# A nanobody interface with a Streptomyces ACT domain protein

Let's begin with the starting design, a nanobody that sits across a helix and the neighboring strands of an ACT domain-containing protein from Streptomyces.

Target sequence: MDHYIVSADLVPGNRSTSLRIMATLHSRNADIHEVSFRRRPAGTSVFSAVVCADPERLDHLVAALGRLVHVTGVTARRTPQVLRQP

Starting nanobody: QVQLQESGGGLVQPGGSLRLSCAASGFTSSIQVERWYRQAPGEEREFVAFIYIRLGVTNYADSVKGRFTISRDNGKNTLYLQMNSLKPEDTAVYFCVARDATGEESWGQGTQVTVSS

Here is the predicted structure of the unmutated complex.
Amino acid sequence: MDHYIVSADLVPGNRSTSLRIMATLHSRNADIHEVSFRRRPAGTSVFSAVVCADPERLDHLVAALGRLVHVTGVTARRTPQVLRQP
Amino acid sequence: QVQLQESGGGLVQPGGSLRLSCAASGFTSSIQVERWYRQAPGEEREFVAFIYIRLGVTNYADSVKGRFTISRDNGKNTLYLQMNSLKPEDTAVYFCVARDATGEESWGQGTQVTVSS
């Protein structure tokens, strides 16, 4: 399994889509390591999550996020990750 | 870099159809998402549709759903927008946009679509 940054672009003025994204990640048992939300100056927003997944599960997650209302794009990239050890 | 060139805009009557094309060239293998945006005079750019290239996943703005279809010919690196049942409200400059995995975007120059009787 590898770490990926999955990013979803959101339309301006939408307040509930971040909640729907988190619900989608949860319902698909995504192994979430980081979450960020950034609002751009024009009111558009980017929701990003670092997840640990295999490529097939990543594809299913990307597809699910891409079909959400008010999502205007989804990208995913592999990220170099130094795993924290206990 | 990615270069984008739009074509297929023009004048059409209400209820008519147009197909827009956007040819991509340059470093195209890094593109993950392509989108159509539109901008009417005096308005902000409005999202129209996107495609996640590898999986063929699409989504649309509510205002165009059921009337517009985004598609891509991966062999030609060409994005399409099939616009059916056009309305005067669809009059705008249409832009294609490509986004790679790092979040870097490239925009086309735009093509004018005018819907009037």

Every structure and effect here is computed rather than measured, with effects judged by how a model rates the predicted interface. Numbering runs sequentially along each chain, without an antibody scheme.

The binder's CDR2 covers the target's helix from D59 to G66 and reaches the stretch from V71 to V74. CDR1 and CDR3 meet the strands around target D9 and T75 to R77, while framework residue F47 rests on target T72. We compare each candidate with the template, meaning the best design so far.

## The strand face and the CDR2 aromatics

R99Y, in CDR3, is predicted to be strongly unfavorable. In the template, R99 forms a salt bridge with target D9, although it also lies near the like charge of target R40. Tyrosine leaves the model unsure how the nanobody docks. Perhaps a rigid ring cannot reach D9 as a flexible side chain can.

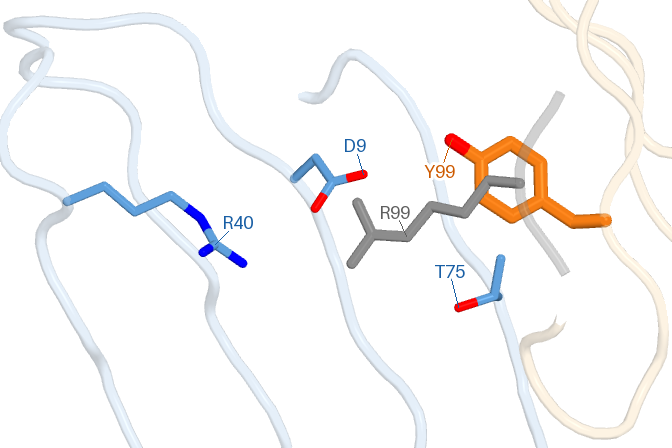
R99Y beside target D9, R40 and T75, with the old side chain in gray, the new one in orange and target residues in blue. These views use one predicted model apiece and draw its polar contacts as dashes; only those that persist from model to model count as bonds in the text.

R99D is classed as sharply affinity-reducing in the prediction. Aspartate replaces the salt bridge partner of target D9 with a short side chain of the same charge as D9. Repulsion is plausible, though we have no reliable structure to show it.

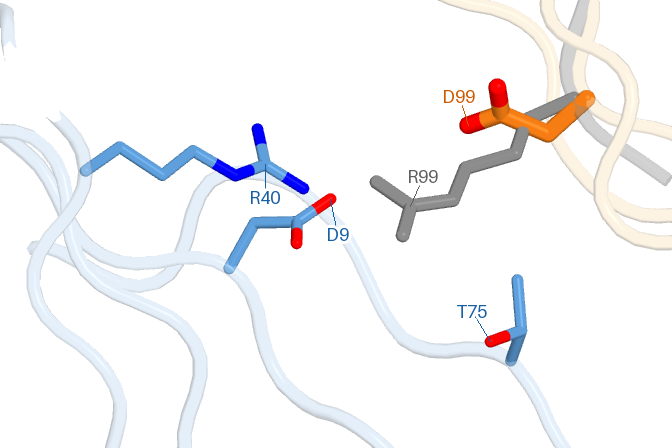
R99D laid onto the template's pose, near target D9, R40 and T75.

As a result of F50V, in CDR2, predicted affinity falls steeply. The binder's F50 lies against target G66, V71, T72 and G73, and with valine no convincing complex emerges. Glycines leave backbone exposed, which a broad ring probably covers better than a small branched side chain.

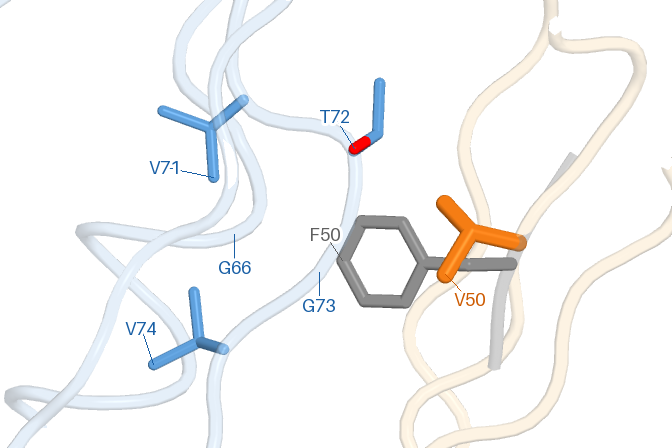
F50V with target G66 and V71 through V74.

For the F50H variant, binding is expected to deteriorate badly. Histidine offers the same patch a flat ring, yet the docking becomes uncertain. Its ring is smaller and more polar, so flatness alone seems insufficient.

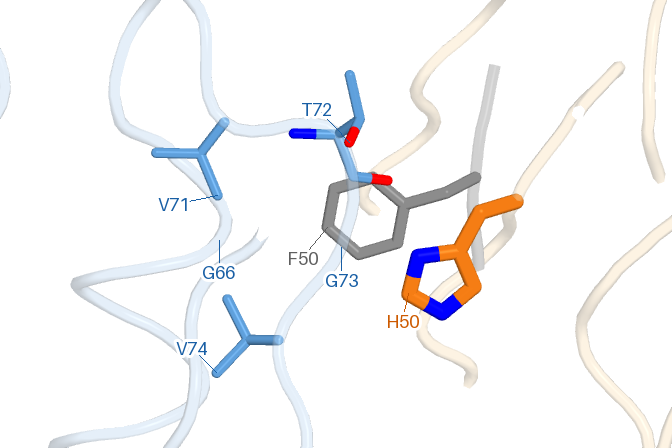
F50H facing target G66, V71, T72, G73 and V74.

Y52S comes out as highly unfavorable in the model. The binder's Y52 nestles against target V62 and V74, linking helix and strand. Serine is probably too short to span them, and the candidate has no dependable placement.

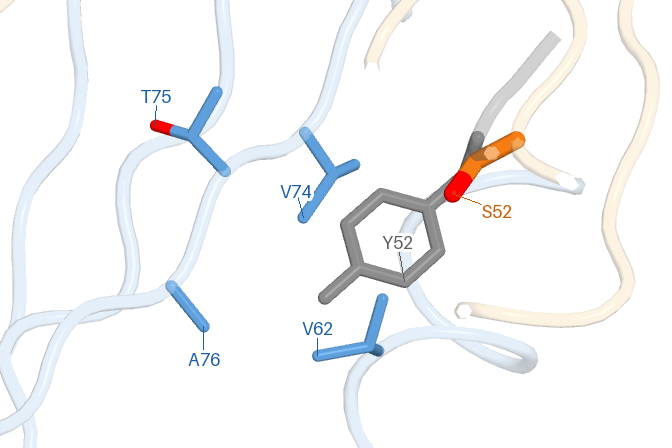
Y52S superimposed on the template's pose, with target V62, V74, T75 and A76.

## The CDR3 rim and the helix

We can class T102V as affinity-enhancing, by computation. The binder's threonine only grazes target R77, and so does valine, which trades a hydroxyl for a methyl group. The contacts don't explain the gain. T102V joins the template.

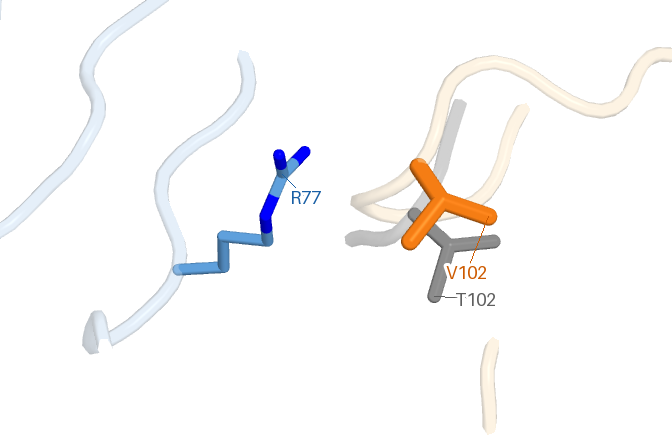
T102V next to target R77.

With L55Q, modelled affinity decreases greatly. The binder's L55 rests on D59 and V62 of the target's helix, whereas the glutamine candidate cannot be placed with confidence. A polar amide is presumably a poor substitute for leucine against a valine.

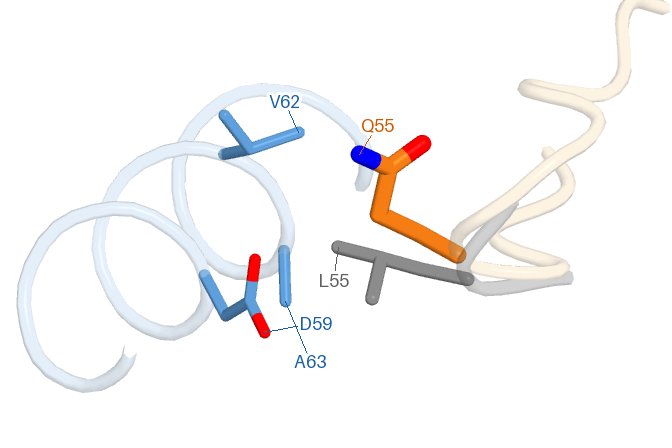
L55Q overlaid on the template's pose, beside target D59, V62 and A63.

For R99W, the prediction is that binding deteriorates severely. In this template, R99 pairs with target D9, sits near R40 and also leans on T75. Tryptophan gives no trustworthy arrangement, which again suggests that a bulky ring suits this polar spot poorly.

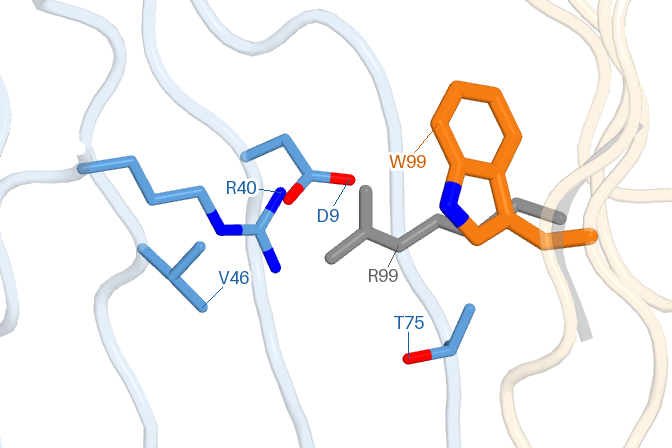
R99W set onto the template's pose, among target D9, R40, V46 and T75.

D100E is computed to be very unfavorable. The binder's D100 makes only glancing contact with target T75, and glutamate keeps the charge while adding one methylene, yet the docking becomes unreliable. The contacts offer no explanation, although a change in CDR3 shape is conceivable.

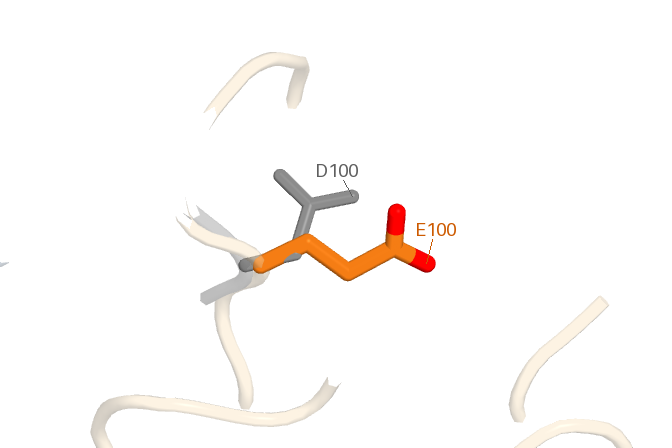
D100E laid onto the template's pose, with no target residue close enough to draw.

## CDR1 and the surface between helix and strand

R35K, in CDR1, earns a predicted classification of strongly affinity-enhancing. Arginine and lysine both form a salt bridge with target D9 and a hydrogen bond to the backbone of target T72. Elsewhere, binder E105 now lies close to the like-charged D9, hardly an obvious benefit. The slimmer lysine may fit more easily, but the contacts alone don't account for the gain. The template now carries R35K and T102V.

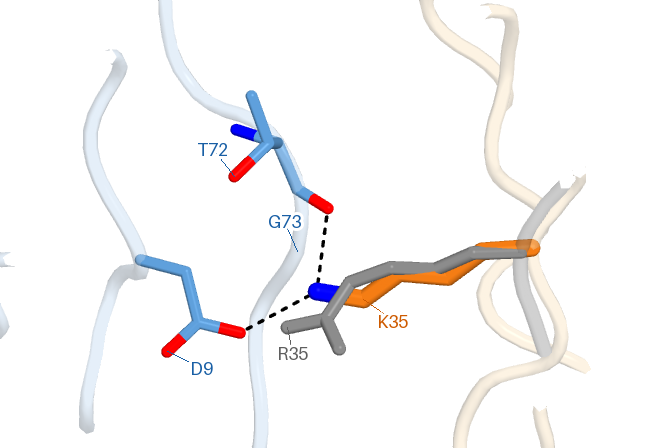
R35K with target D9, T72 and G73.

As a result of L55F, expected affinity drops sharply. Leucine's contact with target D59 and V62 gives way to an uncertain docking. Phenylalanine is also hydrophobic, so we can infer that size and shape matter on this part of the helix.

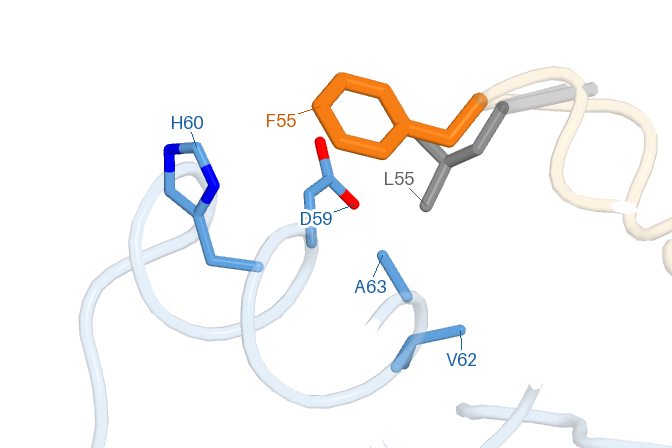
L55F alongside target D59, H60, V62 and A63.

For the F50Y variant, modelled binding becomes much weaker. The swap merely adds a hydroxyl to the ring covering target G66 and V71 to G73, but the model no longer settles on a complex. There may be no room, or no hydrogen-bond partner, for that group.

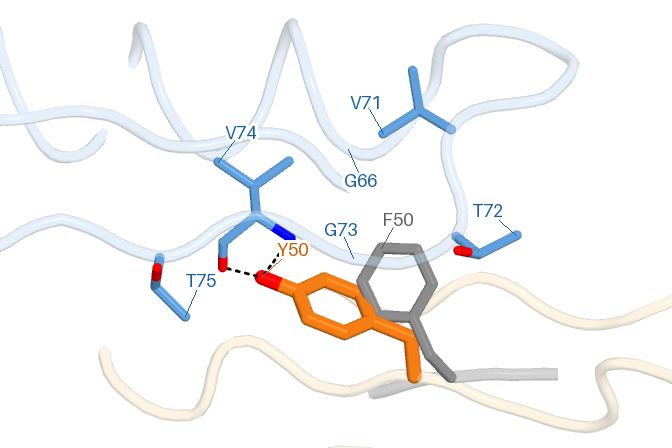
F50Y near target G66 and V71 through T75.

Y52F is markedly unfavorable in the prediction. Here we do have a structure to read: the ring keeps its contact with target V62 but loses V74, and binder V102 no longer rests against target R77. Tyrosine's hydroxyl may help seat the ring, and with it the rest of the interface.

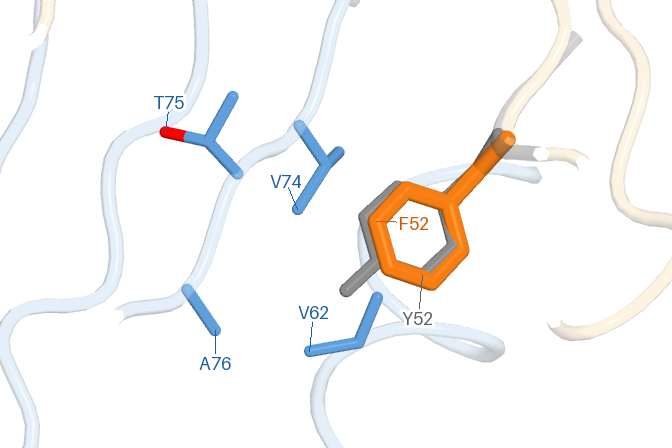
Y52F among target V62, V74, T75 and A76.

## Around target D9 and along CDR2

R99Q falls in the affinity-enhancing class, as predicted. Glutamine replaces the salt bridge to target D9 with a hydrogen bond and stays against T75, while binder N59 gains contact with target G66. So position 99 can do without a positive charge, at least in this template. Taken with tyrosine, aspartate and tryptophan, this suggests a preference for a slender, flexible hydrogen-bond donor. We carry R99Q forward.

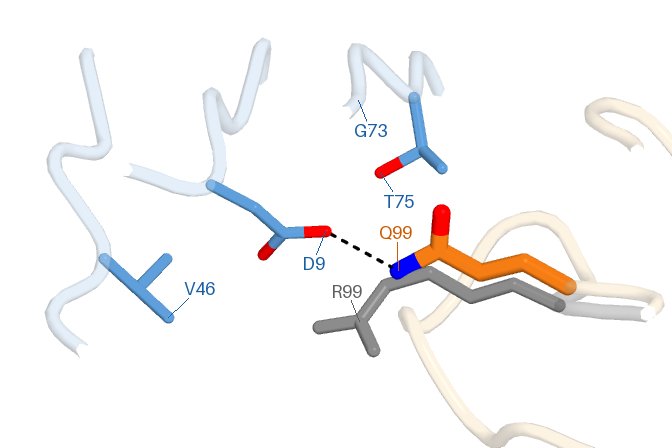
R99Q surrounded by target D9, V46, G73 and T75.

Following L55E, computed affinity decreases steeply. Where leucine lies against target D59 and V62, glutamate would put a negative charge beside an acid and a nonpolar group. That mismatch is an inference, since the candidate's placement is unreliable.

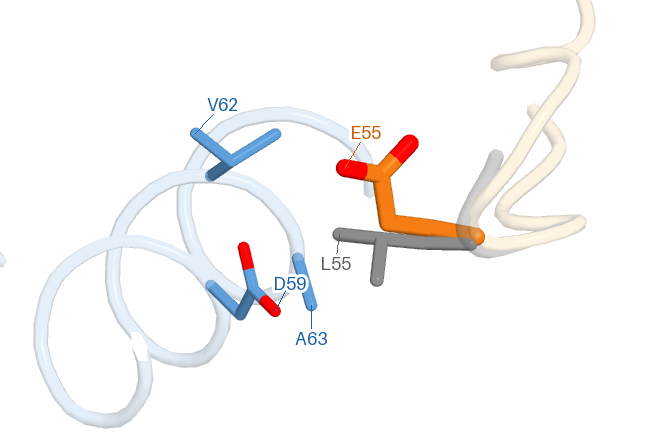
L55E superimposed on the template's pose, by target D59, V62 and A63.

For the binder's N59D variant, binding is predicted to deteriorate greatly. N59 hydrogen-bonds to the backbone of target G66, L68 and V71 and sits against G66 and R67. Aspartate yields no credible docking. It has nearly the same shape but lacks the amide donor, which the backbone carbonyls at a helix end probably need.

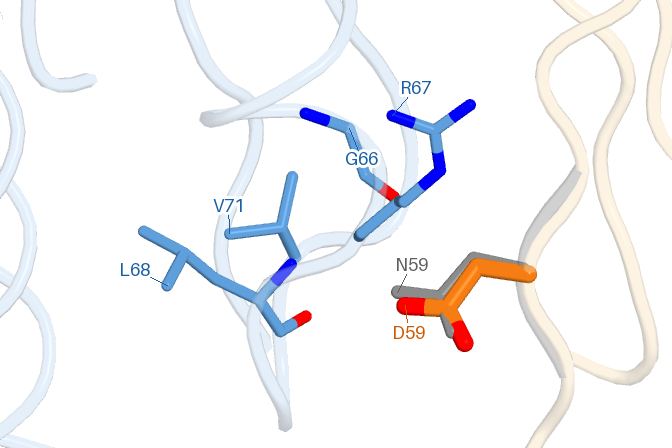
Binder N59D overlaid on the template's pose, with target G66, R67, L68 and V71.

F50I is modelled as strongly unfavorable. Isoleucine keeps the position hydrophobic, but without the ring over target G66 and V71 to G73, the complex is left in doubt. Together, the swaps here point to a need for a flat, nonpolar side chain of phenylalanine's size.

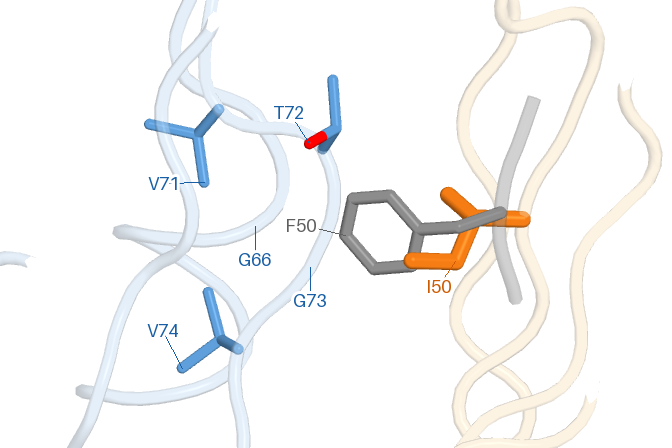
F50I opposite target G66 and V71 through V74.

## The whole interface

The best design combines R35K, R99Q and T102V, and its predicted binding is far better than that of the start, with a confidently modelled interface.

Final nanobody: QVQLQESGGGLVQPGGSLRLSCAASGFTSSIQVEKWYRQAPGEEREFVAFIYIRLGVTNYADSVKGRFTISRDNGKNTLYLQMNSLKPEDTAVYFCVAQDAVGEESWGQGTQVTVSS

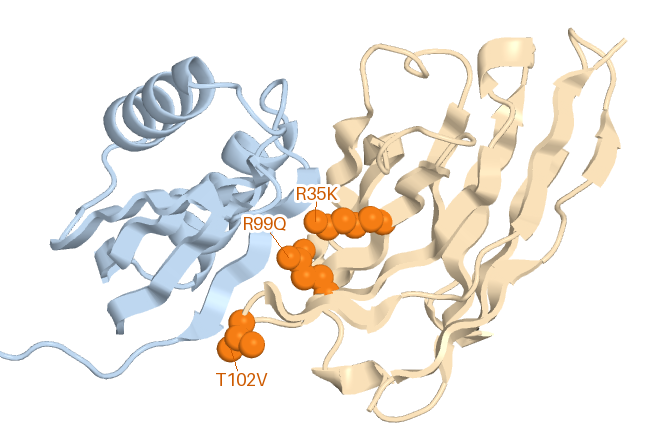
The final complex, with the target in pale blue, the binder in pale orange and the side chains changed by R35K, R99Q and T102V as orange spheres.

So what does this target want? In CDR2, the predictions favor a close fit: F50 over the target's glycine-containing patch, Y52 across target V62 and V74, L55 on the helix, and the amide of N59 against the backbone where that helix ends. Binder R54 also keeps its salt bridge to target D59, though no swap tests it.

Around target D9, the predictions favor flexible donors, with lysine at binder position 35 supplying the charge and glutamine at 99 a neutral hydrogen bond. At the CDR3 rim they prefer valine to threonine at 102 and aspartate to glutamate at 100, for reasons that remain unclear.

They argue against large rings or aspartate at binder position 99, polar or aromatic replacements at 55, and aspartate at 59. They also warn against treating phenylalanine and tyrosine as interchangeable: adding a hydroxyl at 50 and removing one at 52 each cost a great deal of predicted affinity.